# Redesigning a minibinder against an Immunity protein 40 domain

The target is the Immunity protein 40 domain-containing protein from Pseudomonadota.

Target sequence: MSDLDLLPKYLADKSISEQEIVLPTAEAIEAIDILESQGYLVLGWEGWVKSSNGVIGHQNAPQGTISLEGLSVASAAQLCRETIQKEAAQWLTSNQGSKDELHICITV

Starting binder sequence: SYSLEAELALAVIEEEREQLEEFIKNNPDPEAVKRVKKRMFFYLKGKIRHLPEEEFQALKELIIDMVMQ

All structures and binding effects here come from computation, not from experiment.

## Helix 2 and the following loop

The first mutant, R49V in binder helix 2 with L51Y in the following loop, is predicted to bind worse than the starting sequence. R49 forms a salt bridge with target E46 and hydrogen bonds to the target backbone at G47, H58 and P62. Valine can do neither and only grazes target I66, while Y51 loses leucine's light contact with target Q59. The binder also shifts. Losing arginine's polar reach is a plausible cause, though the substitutions are not separated.

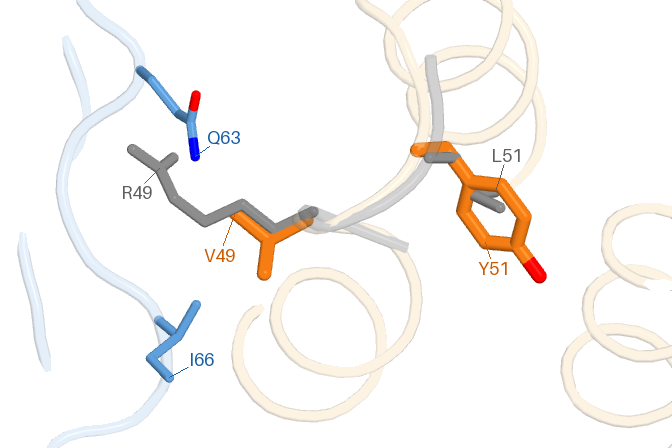
R49V and L51Y near target Q63 and I66, with the old binder overlaid on the new pose, old side chains gray, new ones orange and target residues blue. Only one of the repeated predictions is pictured each time, with dashes for its possible hydrogen bonds; the text goes by what most predictions agree on, which may be fewer bonds.

Combining F42V with R49Y gives far worse predicted binding, and no reliable placement of the binder. F42, also in helix 2, lies against target G44, T65, I66, S67 and T107. Valine probably covers too little of that patch, and tyrosine removes the charge at position 49 as well.

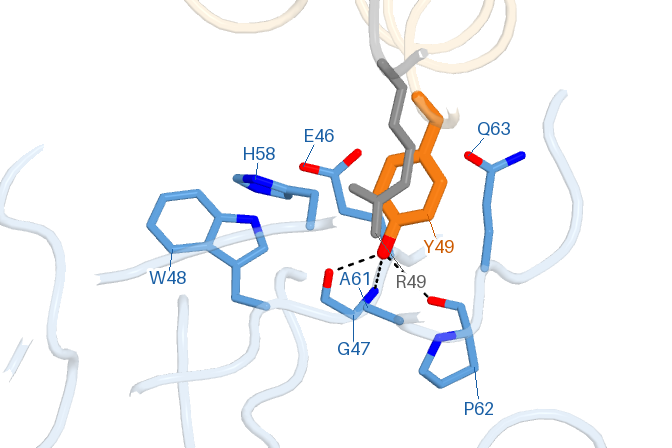
R49Y among target residues including E46, G47, H58 and P62.

K34Y, earlier in helix 2, is predicted to bind better and becomes the parent sequence for the next mutants. The lysine has no consistent partner, whereas tyrosine just reaches target D3. A ring may settle there more readily than a flexible lysine, but so light a contact explains little.

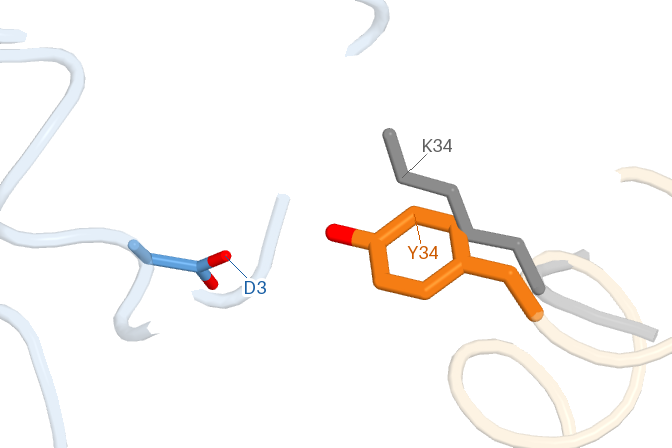
K34Y beside target D3.

With R49K, predicted binding is about the same, and the parent sequence keeps arginine. In this parent's model, R49 rests against target H58 and Q63, and its backbone hydrogen bonds to H58. Lysine moves to target I66 as the binder shifts. Binder R35 takes over the links to target D3 and V108 from binder K38, which pairs with target E20 instead, so gains may offset losses.

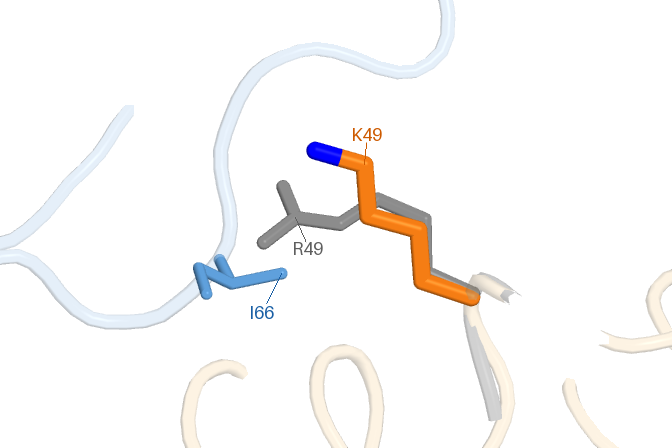
R49K near target I66, with the old binder overlaid on the new pose.

## Helices 2 and 3 facing target H58, E20 and D3

The helix 3 substitution E53K is predicted to bind worse. Glutamate lies against target G57 and H58, hydrogen bonding to both the backbone and side chain of the histidine. Lysine touches target V55 instead. Its side chain cannot accept hydrogen bonds, which likely makes it a poor replacement.

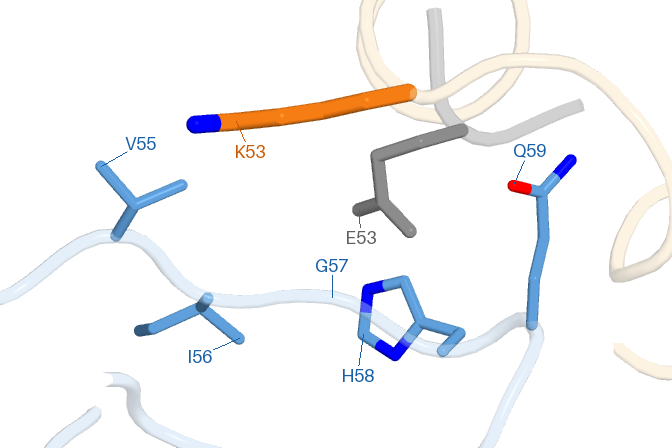
E53K beside the target stretch from V55 to Q59.

F41L in helix 2 also weakens predicted binding. The phenyl ring leans on target E20, while leucine finds no lasting contact, suggesting that it is too short to span the gap.

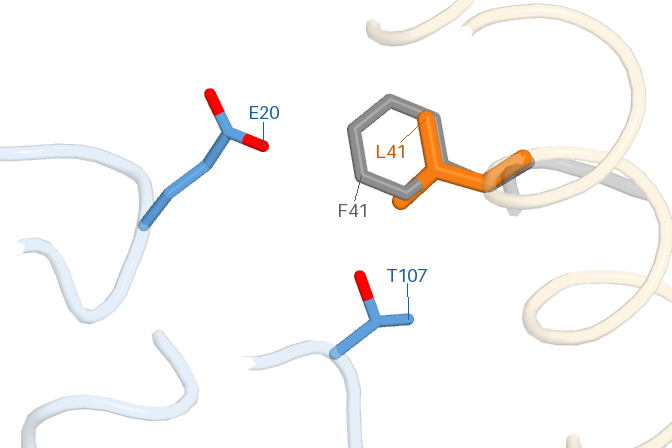
F41L with target E20 and T107.

The E53F mutant is predicted to bind far worse, with no dependable bound arrangement to inspect. Like lysine, phenylalanine cannot reproduce glutamate's hydrogen bonds to target H58, and its rigid bulk may be harder to accommodate.

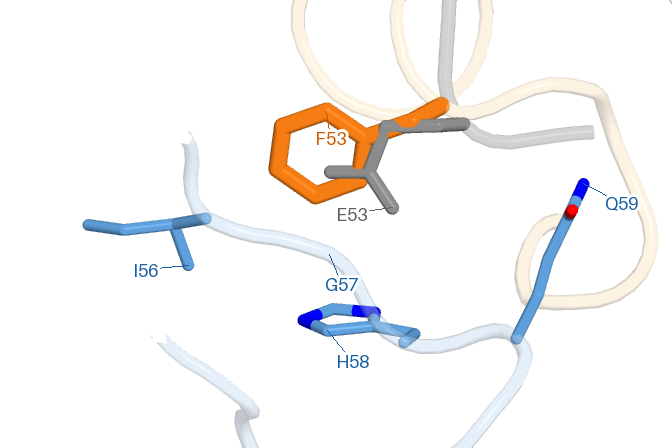
E53F with target I56, G57, H58 and Q59.

Together, K38Q in helix 2 and Q57F in helix 3 are predicted to bind far better, and both enter the parent sequence. Q38 replaces the salt bridge to target D3 with a hydrogen bond and still bonds to the backbone of target V108. F57 lies against target I56 and G57, where glutamine made no stable contact. Elsewhere, binder Y34 gains target M1, binder R39 gains target L43, and binder E53 bonds to the backbone of target Q59. The added nonpolar contact may help, but neither substitution can be credited alone.

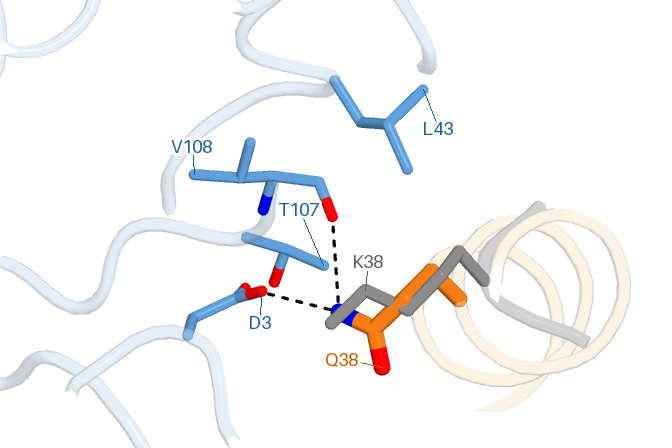
K38Q with target D3, L43, T107 and V108.

Against this new parent, F56S in helix 3 is predicted to bind worse. Serine loses the ring's contact with target H58, and hydrogen bonds to that histidine from binder E53 and the backbones of binder R49 and L51 also disappear. F56 may therefore hold the histidine in place for its other partners.

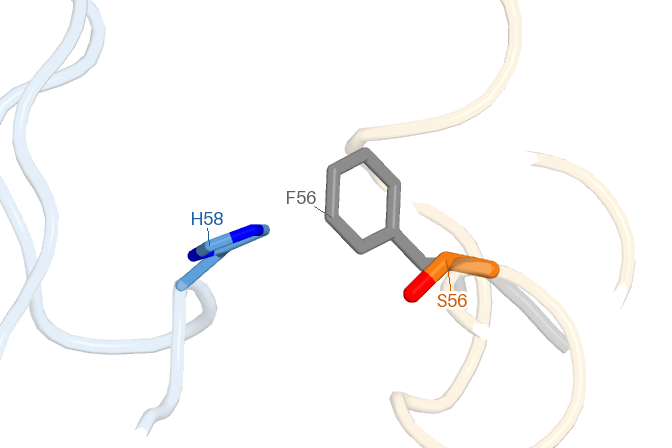
F56S beside target H58.

Pairing R49K with L51F makes predicted binding far worse. Lysine keeps the salt bridge that R49 makes with target E46 in this parent, but trades the bonds to target G47, H58 and P62 for one to Q63. The binder backbone at position 51 switches from target H58 to Q59. Because R49K alone is neutral in the earlier parent, the cost may come from F51, the combination, or a greater reliance on arginine here.

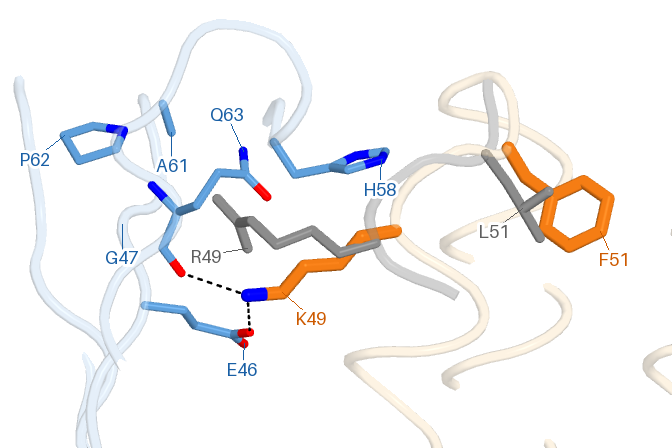
R49K and L51F with target residues including E46, H58, P62 and Q63.

Q38Y with F56P is predicted to bind far worse, leaving the binder's position uncertain. Tyrosine may not fit where glutamine bonds to target D3 and V108. Proline removes the ring beside target H58 and, lacking a backbone NH, could also distort helix 3.

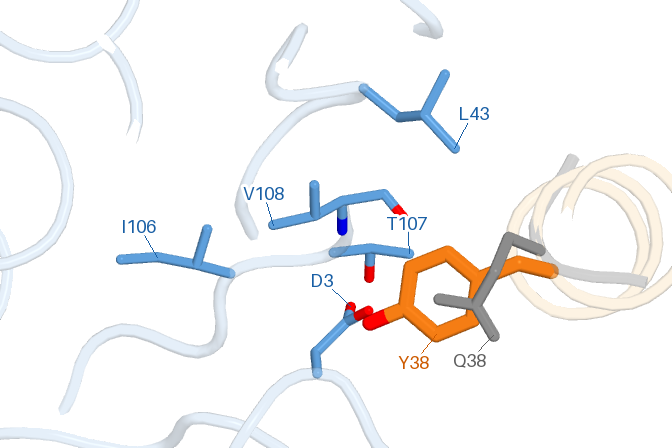
Q38Y near target D3, L43 and V108, with the mutant overlaid on the earlier pose.

## The middle of helix 2 and the surrounding contacts

The mutant carrying F42Y and F57N is predicted to bind better and becomes the parent sequence. Y42 keeps the ring's contacts with target L43, G44, W45, I66, S67 and T107, and adds hydrogen bonds to the backbones of target W45 and T65 and to the T65 side chain. N57 gives up target I56 and G57 and only brushes H58. The well-partnered hydroxyl is the likelier source of the gain, although F42Y is not tested alone.

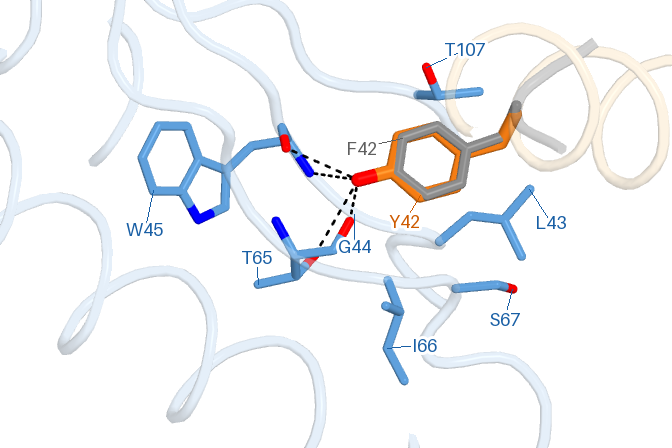
F42Y among target residues including W45, T65, I66 and T107.

Predicted binding is far worse for F41I with K60E, and no trustworthy complex emerges. Both original residues meet target E20, F41 with its ring and K60, in helix 3, through a salt bridge. Removing the ring while placing a negative charge near that glutamate probably undermines this patch.

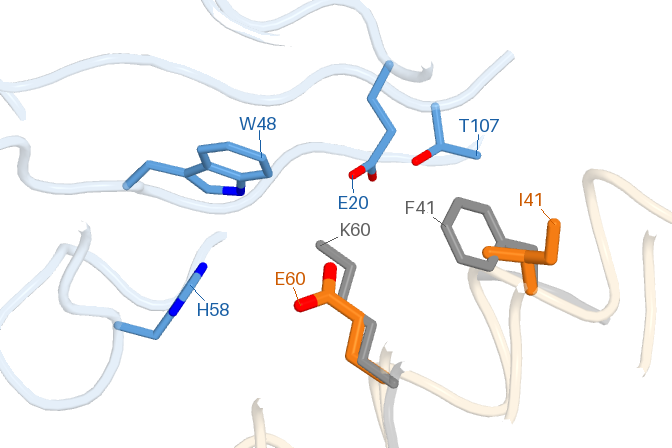
K60E and F41I with target E20, W48, H58 and T107, with the mutant overlaid on the earlier pose.

On its own, Y42L is predicted to bind far worse. Leucine still touches target L43, I66 and T107, but loses G44, W45, T65 and S67, along with all of tyrosine's hydrogen bonds. Hydrophobicity alone seems insufficient at a site that accommodates a broad ring with a polar tip.

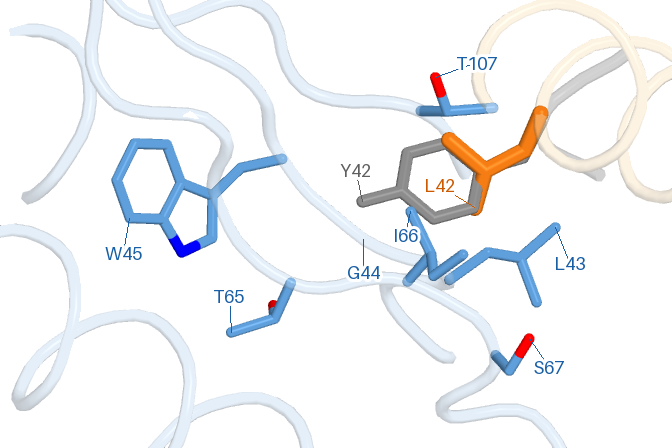
Y42L with target L43 to W45, T65 to S67, and T107.

L51N in the loop plus I64L in helix 3 is predicted to bind far worse, with no convincing docked position. L51 only skims target Q59, as I64 does target Q19, so the contacts do not explain the drop. An effect on the binder's own fold is possible.

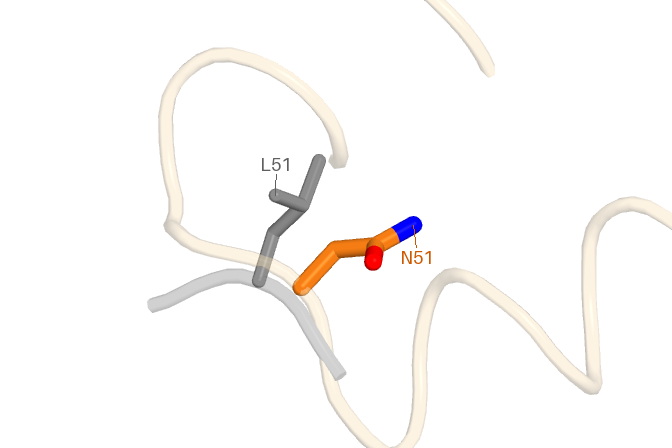
L51N with the mutant overlaid on the earlier pose and no target residue close enough to draw.

## Helix 2 facing the target's N-terminus and E69

Introducing Y34L and R39N leaves predicted binding far worse. In the parent sequence, Y34 now touches target M1 and hydrogen bonds to D3, while R39 lies against target L43 and forms a salt bridge with E69. L34 meets target L68 instead, and the short, neutral N39 has no regular partner. Either loss could matter.

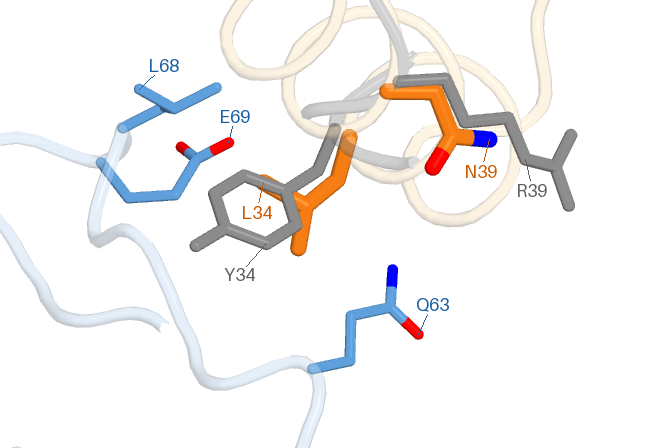
Y34L and R39N with target Q63, L68 and E69, with the old binder overlaid on the new pose.

Y34K with R39P is likewise predicted to bind far worse. K34 forms a salt bridge with target D3 but loses M1. P39 still touches target E69 without pairing with its charge, and may bend helix 2. The new salt bridge apparently cannot compensate.

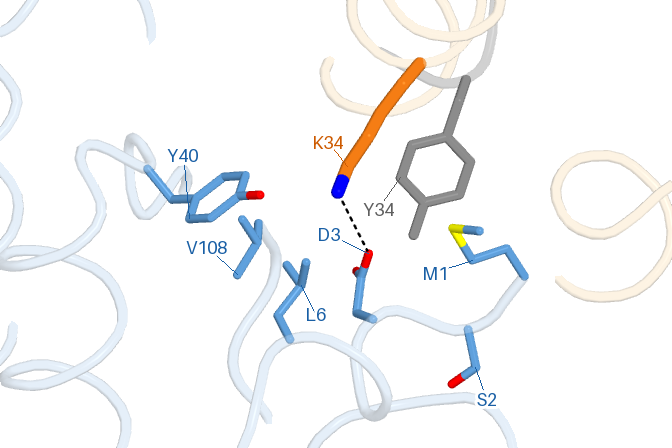
Y34K near target residues including M1, S2 and D3.

R39H combined with F41L is predicted to bind worse. Histidine keeps a hydrogen bond to target E69 but loses the salt bridge and the contact with target L43, while L41 only grazes target E20 and T107. F41L is already unfavorable alone in an earlier parent, so histidine's share is unclear.

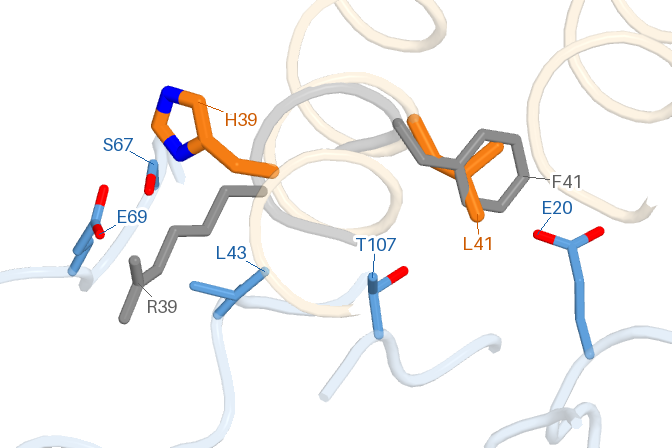
R39H and F41L with target E20, L43, S67, E69 and T107.

## The interface as a whole

The best design carries K34Y, K38Q, F42Y and Q57N relative to the start, and is predicted to bind far better, with a confidently modelled interface.

Final binder sequence: SYSLEAELALAVIEEEREQLEEFIKNNPDPEAVYRVKQRMFYYLKGKIRHLPEEEFNALKELIIDMVMQ

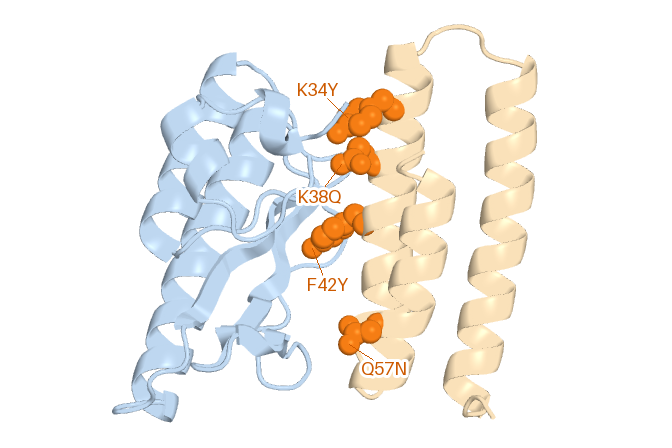
The final complex, with the target pale blue, the binder pale orange and side chains that differ from the start as orange spheres.

The predictions favor a binder whose helix 2 places tyrosine at position 42, covering the target surface around G44 and I66 and hydrogen bonding to W45 and T65. Along that helix, they favor Y34 and Q38 as hydrogen-bonding partners for target D3, and an aromatic ring at 41 against target E20. Long, positive side chains meet the target's glutamates: binder R39 pairs with target E69, K45 with E20 and E46, R49 with E46, and K60 with E20, though K45 itself is never varied. Around target H58, the preference is for a hydrogen-bond acceptor at binder position 53 and a ring at 56.

Single substitutions argue against shrinking the rings at 41, 42 and 56, or replacing E53 with lysine or phenylalanine. Paired substitutions suggest, less firmly, avoiding proline in the helices, a negative charge facing target E20, and replacement of binder R39 or L51.